The target is mouse acyl-coenzyme A thioesterase 13: MSSMTQNLREVMKVMFKVPGFDRVLEKVTLVSAAPEKLICEMKVEEQHTNKLGTLHGGLTATLVDSISTMALMCTERGAPGVSVDMNITYMSPAKIGEEIVITAHILKQGKTLAFASVDLTNKTTGKLIAQGRHTKHLGN

The starting binder is an antibody Fv, with heavy (H:) and light (L:) chains each numbered sequentially: VH: QVQLQESGPGLVKPSETLSLTCTVSGFPVSNSLYHWVRQAPGKGLEWLGVILTGGAPHYNTPFTSRLTISVDTSKNQFSLKLSSVTAADTAVYYCARLKLLLIQHWGQGTLVTVSS VL: EIVLTQSPDFQSVTPKEKVTITCRASQSIDEAFHWYQQKPDQSPKLLIKHATELVSGIPSRFSGSGSGTDFTLTINSLEAEDAATYYCQQNFKLPLTFGQGTKLEIK

Predicted starting complex, target first:
Amino acid sequence: MSSMTQNLREVMKVMFKVPGFDRVLEKVTLVSAAPEKLICEMKVEEQHTNKLGTLHGGLTATLVDSISTMALMCTERGAPGVSVDMNITYMSPAKIGEEIVITAHILKQGKTLAFASVDLTNKTTGKLIAQGRHTKHLGN
Amino acid sequence: QVQLQESGPGLVKPSETLSLTCTVSGFPVSNSLYHWVRQAPGKGLEWLGVILTGGAPHYNTPFTSRLTISVDTSKNQFSLKLSSVTAADTAVYYCARLKLLLIQHWGQGTLVTVSS
Amino acid sequence: EIVLTQSPDFQSVTPKEKVTITCRASQSIDEAFHWYQQKPDQSPKLLIKHATELVSGIPSRFSGSGSGTDFTLTINSLEAEDAATYYCQQNFKLPLTFGQGTKLEIK
């Protein structure tokens, strides 16, 4: 829905486009927002890379954390929550100049816990770069 | 059930700082977006700003130099400070909780009078 | 910022009549638009969300219409307790903004 997507773009200003650590995500753009599914994109630039010129593994973890949290916020009962567990599998590099797609799903949302997945894929080839799981406590 | 309650001094002297606290019950403060809105007597609603716990606040343009919104997770509260107040800052102040940017819960409001 | 202009500022109405309040946005905001009712000494109360969706617990005599820039709140067959001030509000873009308000009085 275009209203939810636009609302979330405005929330991203509060989250990513202000001074602080999370500003490392300022170049993330929202493609679509729907209940239980969120799609974002980002072009890999020098500030996003490790010494080898590929997407930093720590930034991948930050994307998993933040984008799954935004997906949770889009659910009927959702709010940011608090991280319990996060697991990330790194499968292939993303180089400077490549665009990545970050797709988050809410796999299950119970009363107390929510479970999300996040896939990072190469936009041009579709190749899987990394896959994450994120378990969050909903604060009740 | 989520409840929001404003508290703070009802009278503030000109040039001083207006300070209010919103106490959140029934929900951890760390789990939502919160904002402040005010309403001068006989006037309309004026949005002041918003904060997400762990993020930076975003203030309405006229208030960027005077307004501070902050969150205290240990007390389950968020707060407003407005410096250098004048009689024009006399208003009922409301705190509110948002889902994304839709206001879901309002506090009852508290009148703050700026007078000598 | 997005300016919301309500019309009229004030309306004196007879019970059981139909009331129409309009709100115009300075740019297109799709359906990111909401109506509130505020009675004296009370917090605002959400009536209509997303331009047309009646909030649970609100009487069916209230309805909302419009999208983009022109929005309307309608009260079919006004009741005495509907005497209040009505505000439109947009959440398409920060800063959040409200219309200037429309005060309804009972004749």

Nothing here comes from measurement; every structure and every effect on binding is predicted.

The first mutant changes L:Asn91 to Thr in CDR-L3, where the asparagine hydrogen-bonds to target Asn7 through both backbone and side chain. Against the target, this is a predicted regression from the starting design, which remains the current lead. Threonine keeps both bonds, but H:Leu100 no longer rests against Asn7, so the branched side chain may disturb the packing nearby.

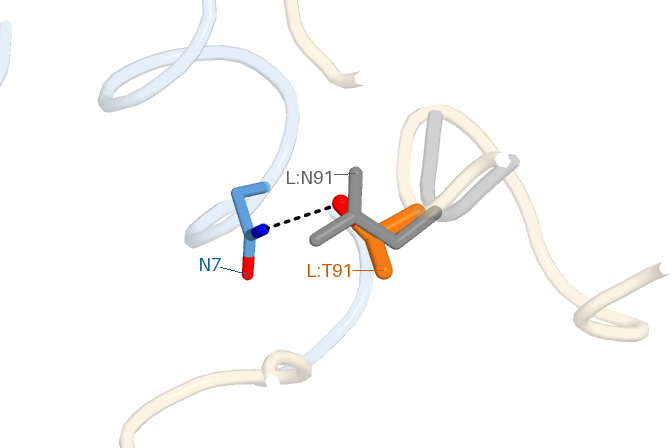
L:Asn91 to Thr beside target Asn7, with the old side chain in gray, the new one in orange and target residues in blue. The close-ups each come from a single predicted structure, whose polar contacts are dashed; the text follows the consensus of the predictions, so the two can differ.

The next mutant combines H:Lys99 to Leu with L:Asn91 to Ser. The CDR-H3 lysine bonds to the target backbone at Met73 and Thr75 and lies against Glu76, while the asparagine holds Asn7. This binder is predicted to be a far weaker hit than the current lead. Leucine only grazes the lysine's partners, and serine keeps just the side-chain bond to Asn7. Losing an amine that can donate to backbone carbonyls is a likely cost, although the two mutations are not separated.

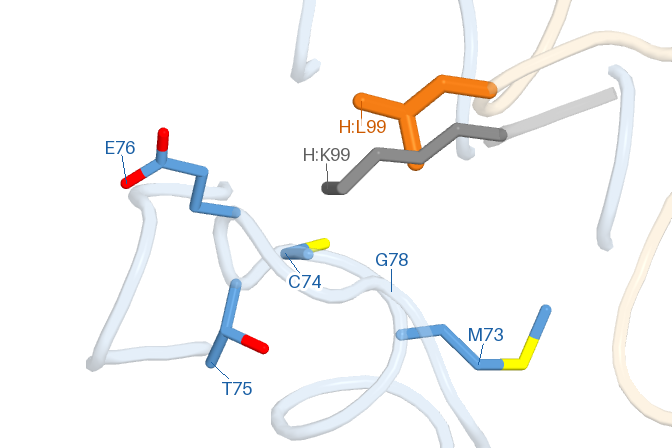
H:Lys99 to Leu, with target Met73, Cys74, Thr75, Glu76 and Gly78.

H:Leu100 to Tyr alters a CDR-H3 residue nestled against target Asn7, Val11 and Met73. Judged against the current lead, its modelled hold is looser. Tyrosine reaches target Met4 and Leu8 and bonds to the backbone of Met73 and Cys74, but other binder residues lose contacts with Gln6, Glu10 and Val11. The larger ring probably makes room for itself at its neighbours' expense.

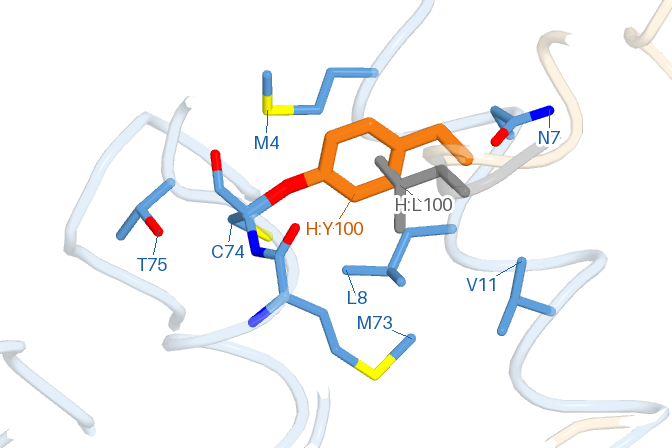
H:Leu100 to Tyr among target Met4, Asn7, Leu8, Val11, Met73 and Cys74.

One position along, H:Leu101 to His replaces a side chain lying across Asn7, Glu10 and Val11 of the target's N-terminal helix. The mutant is expected to stick far worse than the current lead. No reliable binding pose emerges, so its contacts cannot be read. A flat, polar imidazole is plausibly a poor substitute for leucine against valine and the carbon stems of nearby side chains.

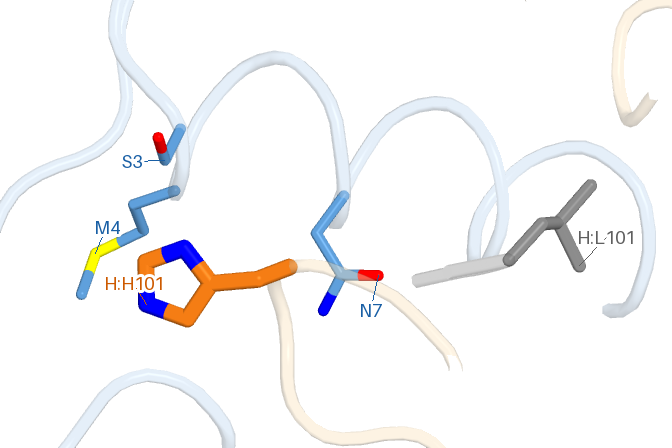
H:Leu101 to His near target Ser3, Met4 and Asn7, with the old binder laid onto the new pose.

Three mutations now come together: H:Asn31 to Gln, L:Thr52 to Ser and L:Phe92 to Tyr. The CDR-H1 asparagine bonds to the backbone of target Leu138, the CDR-L2 threonine has no stable partner, and the CDR-L3 phenylalanine meets Gln6 through packing and a backbone bond. In the complex, the set is computed to be about affinity-neutral, and it is not kept. Glutamine trades Leu138 for contact with Ala79, serine stays uninvolved, and tyrosine behaves like phenylalanine, as might suit such conservative swaps.

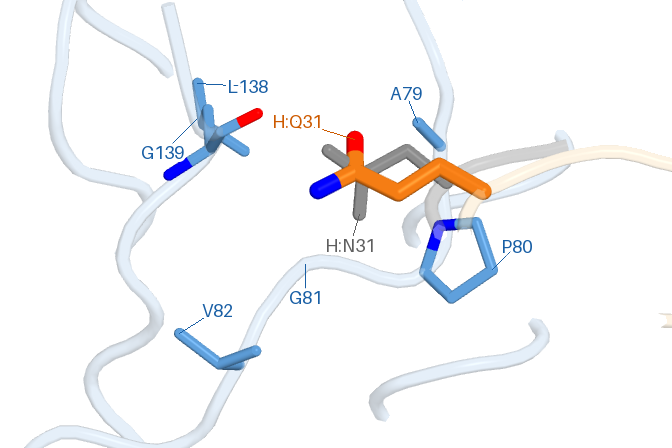
H:Asn31 to Gln, with target Ala79 through Val82, Leu138 and Gly139.

H:Leu102 to Thr is paired with L:Asn91 to Gln. Both old residues face target Asn7, the CDR-H3 leucine brushing it and the asparagine bonding to it. The prediction is a large loss in affinity relative to the current lead. The pose becomes too uncertain to interpret. A longer amide might crowd Asn7, or threonine might support its loop less well.

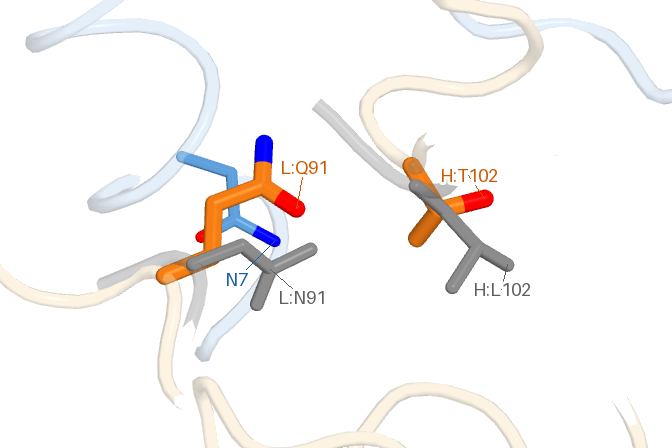
L:Asn91 to Gln and H:Leu102 to Thr around target Asn7.

L:Asp30 to Glu lengthens a CDR-L1 side chain that scarcely reaches target Ser2. The calculation shows essentially no change from the current lead, which stays. Glutamate contacts target Met1 and bonds to the backbone of Ser3, while heavy-chain contacts with Met15 and Asn7 drop away. The gains and losses may cancel.

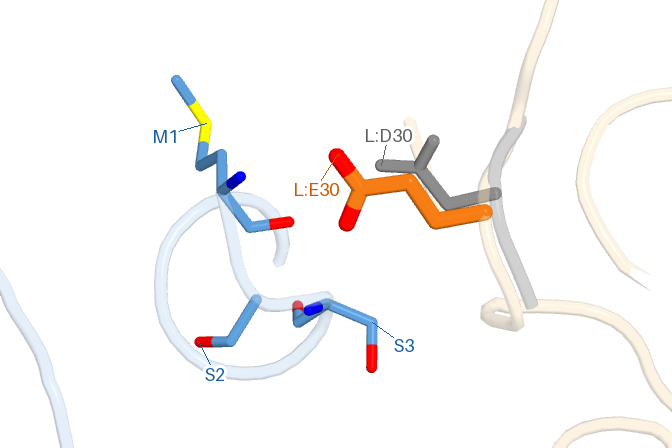
L:Asp30 to Glu beside target Met1, Ser2 and Ser3.

Another mutant carries H:Asn31 to Gln, H:Tyr34 to Trp and L:Ala32 to Val. The asparagine bonds to target Leu138, the CDR-H1 tyrosine has no lasting target contact, and the CDR-L1 alanine skims Ser3. This binder is a stronger predicted hit and becomes the current lead. Glutamine lies along target Ala79, Pro80 and Gly81, bonding to the Gly81 backbone, and valine covers Ser3 and Gln6. H:Lys99 also gains a salt bridge to Glu76. Both loops seem to fit more closely, but no single mutation can take the credit, and the same glutamine was part of a neutral set earlier.

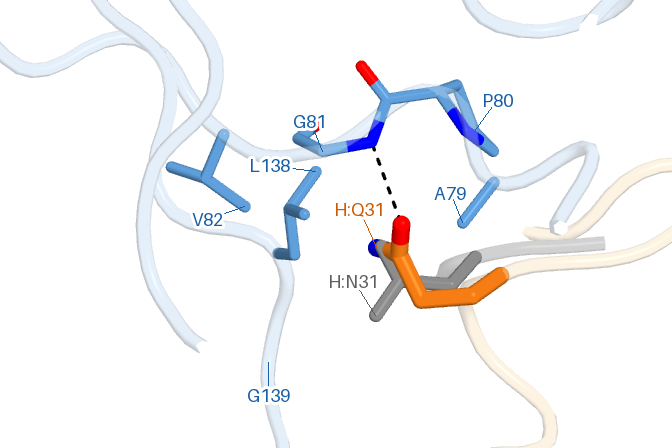
H:Asn31 to Gln, with target Ala79 through Val82, Leu138 and Gly139.

L:Leu94 to Tyr changes a CDR-L3 residue whose backbone bonds to target Glu10. Compared with the current lead, the predicted hold is far looser. Tyrosine keeps the bond and adds packing against Glu10, yet H:Lys99 loses its links to Thr75 and the Glu76 carboxylate, and H:Gln31 its packing against Gly81. The bulky ring may tilt the binder enough to weaken distant contacts.

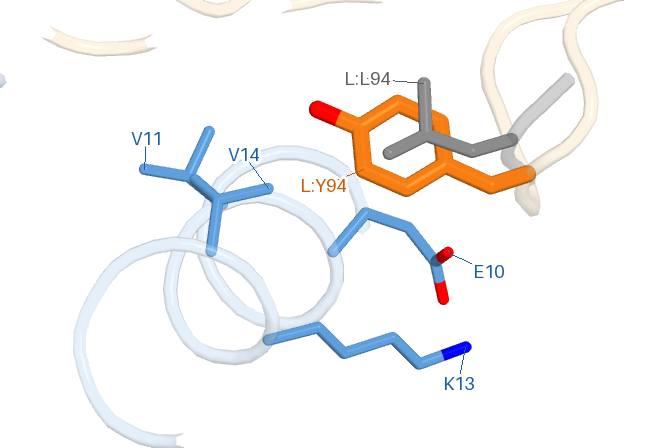
L:Leu94 to Tyr, with target Glu10, Val11, Lys13 and Val14.

Next come H:Leu98 to Ala, L:Asn91 to Thr and L:Phe92 to Tyr. The CDR-H3 leucine makes no consistent target contact, while the light-chain pair engages Asn7 and Gln6. The mutant is expected to stick about as well as the current lead and is set aside. Threonine retains only the backbone bond to Asn7, and tyrosine preserves the Gln6 contacts. New heavy-chain packing against Val11 may offset contacts lost at Glu76 and Ala79.

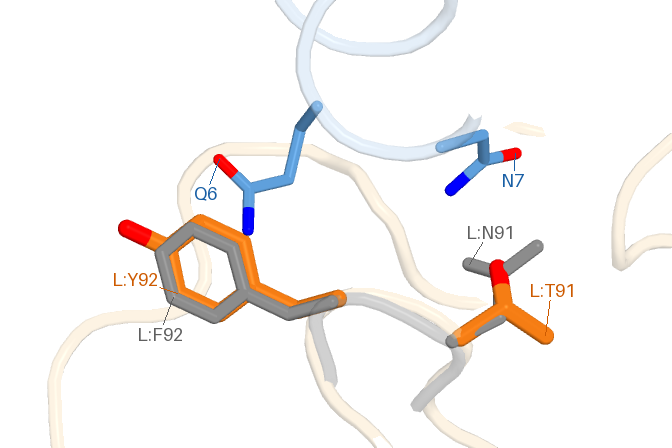
L:Phe92 to Tyr and L:Asn91 to Thr beside target Gln6 and Asn7.

Consider H:Phe27 to Asp, H:Lys99 to Arg and H:Leu101 to Ser together. The CDR-H1 phenylalanine grazes target Arg77, the lysine holds Thr75 and Glu76, and the leucine spans Asn7, Glu10 and Val11. The combination is modelled as sharply affinity-reducing relative to the current lead. No trustworthy pose remains. Both mutants with a polar residue replacing H:Leu101 thus fare badly, which suggests a need for hydrophobic bulk, though the other mutations here could contribute.

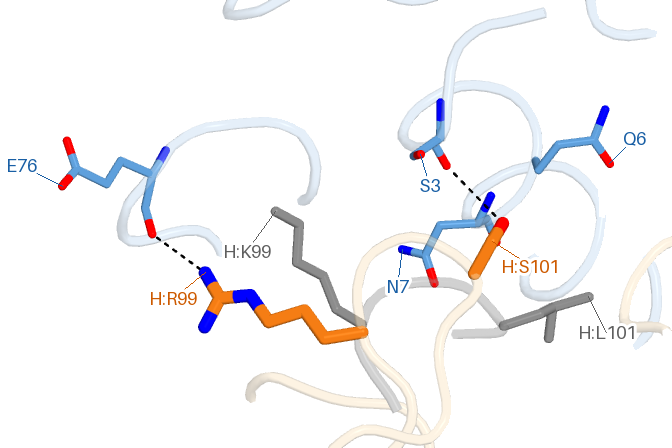
H:Leu101 to Ser and H:Lys99 to Arg with target Ser3, Gln6, Asn7 and Glu76, the old binder laid onto the new pose.

L:Asn91 to Thr, L:Phe92 to Tyr and L:Lys93 to Glu alter consecutive residues that touch target Asn7, Gln6 and Glu10, respectively. The computed result is no appreciable change in affinity, so the current lead stands. Threonine again bonds only through its backbone, tyrosine keeps Gln6, and glutamate still lies against Glu10. Tolerance of the reversed charge suggests that this last contact depends more on packing than on electrostatics.

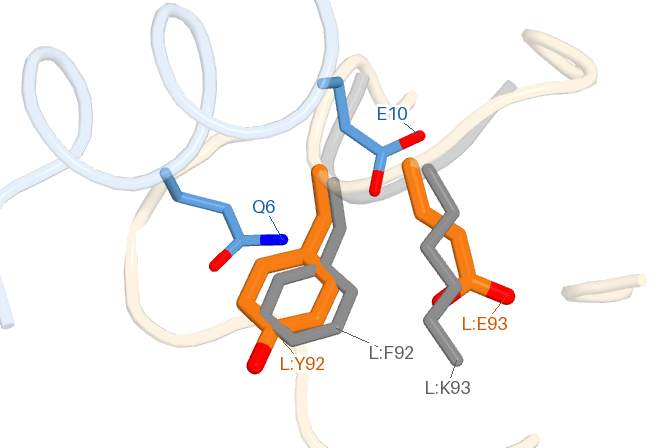
L:Phe92 to Tyr and L:Lys93 to Glu beside target Gln6 and Glu10.

H:Pro57 to Thr now accompanies L:Asn91 to Thr. The CDR-H2 proline has no regular target partner, and the asparagine bonds to Asn7. The pair is a predicted improvement on the current lead, and both mutations are carried forward. H:Thr57 lightly touches target Val14, Lys17 and Val18, while L:Thr91 only skims Asn7. Elsewhere, H:Leu33 and H:Leu52 close onto Val11, and H:Leu52 also onto Val14. Removing proline may let CDR-H2 settle against the helix. That reading fits the earlier setback with L:Thr91 alone, but H:Thr57 is not tested by itself.

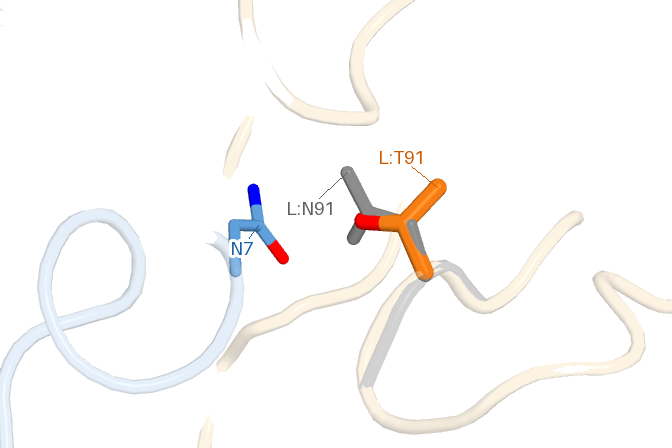
L:Asn91 to Thr beside target Asn7.

In CDR-H2, H:Thr53 to Pro replaces a residue resting on target Pro80. This binder is predicted to be a stronger hit and takes over as the current lead. Proline keeps the Pro80 contact, H:Phe27 now lies against Arg77, and H:Lys99 recovers the Glu76 salt bridge that lapsed in the previous step. Since proline restricts the backbone, it may steady a loop shape that suits the target.

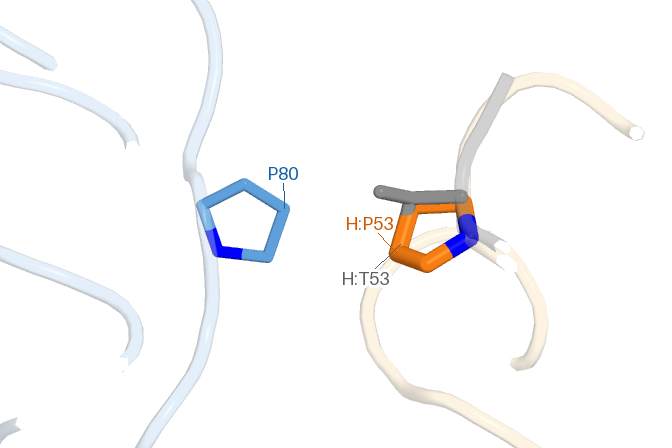
H:Thr53 to Pro beside target Pro80.

L:Val32 to Tyr enlarges the side chain covering target Ser3 and Gln6. Its modelled hold is neither clearly firmer nor looser, and the current lead keeps valine. Tyrosine extends the packing to Met1 and Asn7 and bonds to the backbone of Ser2 and Gln6. The contacts do not explain why these additions bring no benefit.

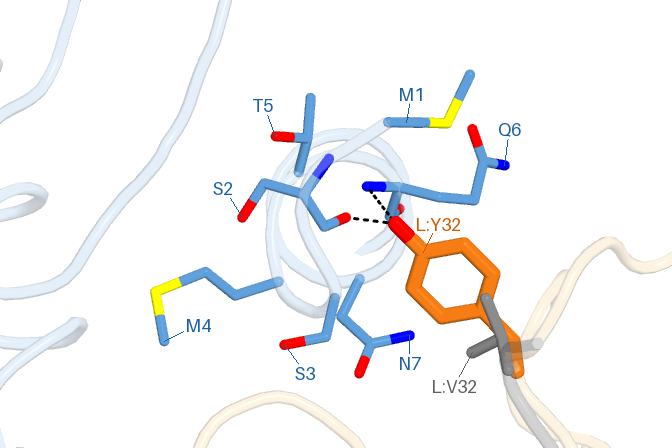
L:Val32 to Tyr, with target Met1 through Asn7.

H:Gln31 to Ser, H:Leu33 to Ile and L:Phe92 to Tyr are made together. Glutamine engages target Pro80 and Gly81, leucine touches Val11, and phenylalanine meets Gln6. The mutant is expected to stick worse than the current lead. Isoleucine adds Met73 and tyrosine keeps Gln6, but serine makes only glancing contacts, and H:Lys99 loses its salt bridge. Serine may be too short to bond to Gly81, although its effect is not isolated.

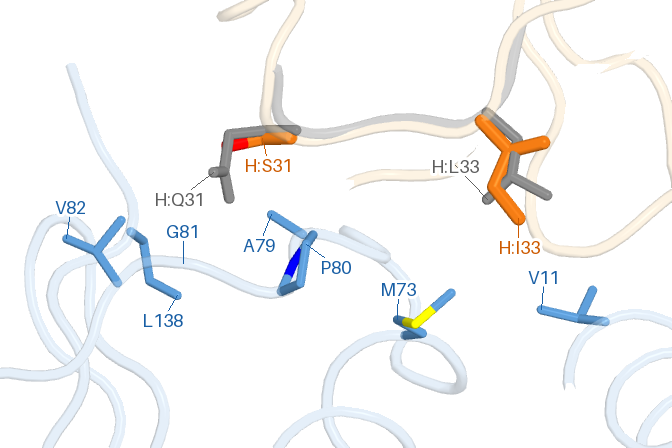
H:Gln31 to Ser and H:Leu33 to Ile, with target Val11, Met73, Ala79 through Val82 and Leu138.

H:Gln31 to Tyr, on its own, replaces the glutamine that lies on target Pro80 and bonds to Gly81. The change is computed to be affinity-reducing, and the current lead is retained. Tyrosine contacts Gly81, Val82 and Leu138 and bonds to the backbone of His137 instead, while the Glu76 salt bridge disappears. Reach alone seems insufficient, and a flexible amide probably fits this loop better than a rigid ring.

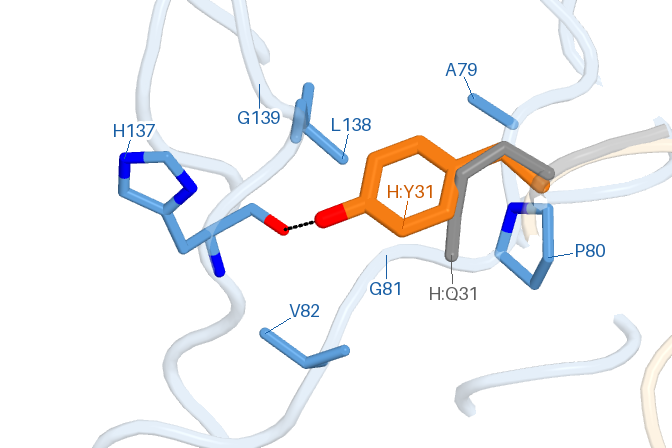
H:Gln31 to Tyr, with target Ala79 through Val82 and His137 through Gly139.

H:Leu100 to Met exchanges a side chain that now sits against target Met4, Asn7 and Leu8. The prediction is little or no change in affinity, so the current lead keeps leucine. Methionine retains Asn7 and Leu8 and trades Met4 for Met73. A flexible hydrophobic residue of similar size apparently fits where tyrosine, in the starting design, was unfavorable.

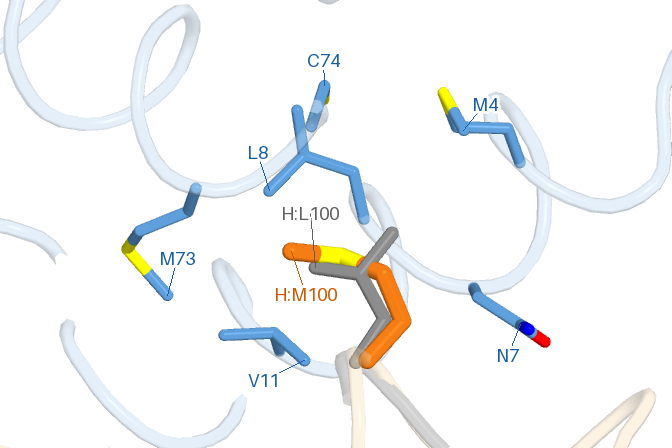
H:Leu100 to Met among target Met4, Asn7, Leu8, Val11, Met73 and Cys74.

The best design overall carries H:Asn31 to Gln, H:Tyr34 to Trp, H:Thr53 to Pro, H:Pro57 to Thr, L:Ala32 to Val and L:Asn91 to Thr. It is predicted to bind far better than the start, with a confidently modelled interface.

Its sequence is: VH: QVQLQESGPGLVKPSETLSLTCTVSGFPVSQSLWHWVRQAPGKGLEWLGVILPGGATHYNTPFTSRLTISVDTSKNQFSLKLSSVTAADTAVYYCARLKLLLIQHWGQGTLVTVSS VL: EIVLTQSPDFQSVTPKEKVTITCRASQSIDEVFHWYQQKPDQSPKLLIKHATELVSGIPSRFSGSGSGTDFTLTINSLEAEDAATYYCQQTFKLPLTFGQGTKLEIK

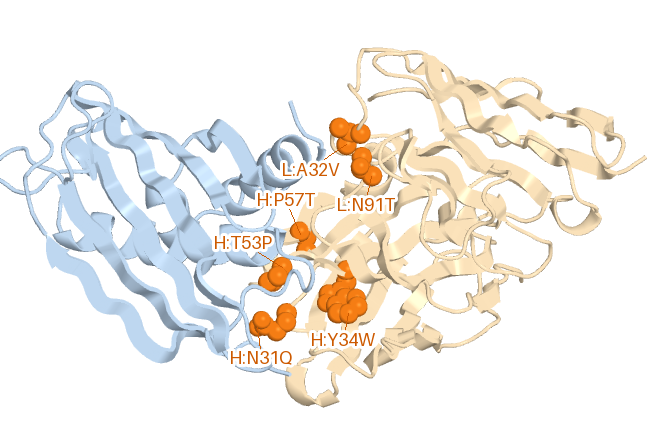
The whole final complex, with the target in pale blue, the binder in pale orange and side chains that differ from the start as orange spheres.

For this target, the predictions favor aliphatic side chains along the N-terminal helix. H:Leu100 covers target Met4, Asn7 and Leu8, with methionine an acceptable substitute, and H:Leu101 spans Asn7, Glu10 and Val11. H:Leu33 and H:Leu52 share Val11, the latter continuing to Val14 and Met15, while H:Thr57 and H:His58 add hydrogen bonds to Lys17. The light chain supplies L:Val32 against Ser3 and Gln6, phenylalanine or tyrosine at L:92, and backbone bonds to Gln6 and Glu10.

At the target loop from Glu76 to Gly81, the predictions favor well-placed polar groups: H:Lys99 for the Glu76 salt bridge and H:Gln31 for the Gly81 backbone. Alongside them, H:Pro53 rests on Pro80, and H:Phe27 and H:Arg97 engage Arg77.

They argue against tyrosine at H:31, H:100 or L:94 and against polar residues at H:101. With less certainty, because the evidence comes from combined mutations, they also discourage replacing H:Lys99, shortening H:Gln31, or placing serine or glutamine at L:91. Extra contacts at one position are no guarantee of higher predicted affinity, especially when they cost contacts elsewhere on the helix or the loop.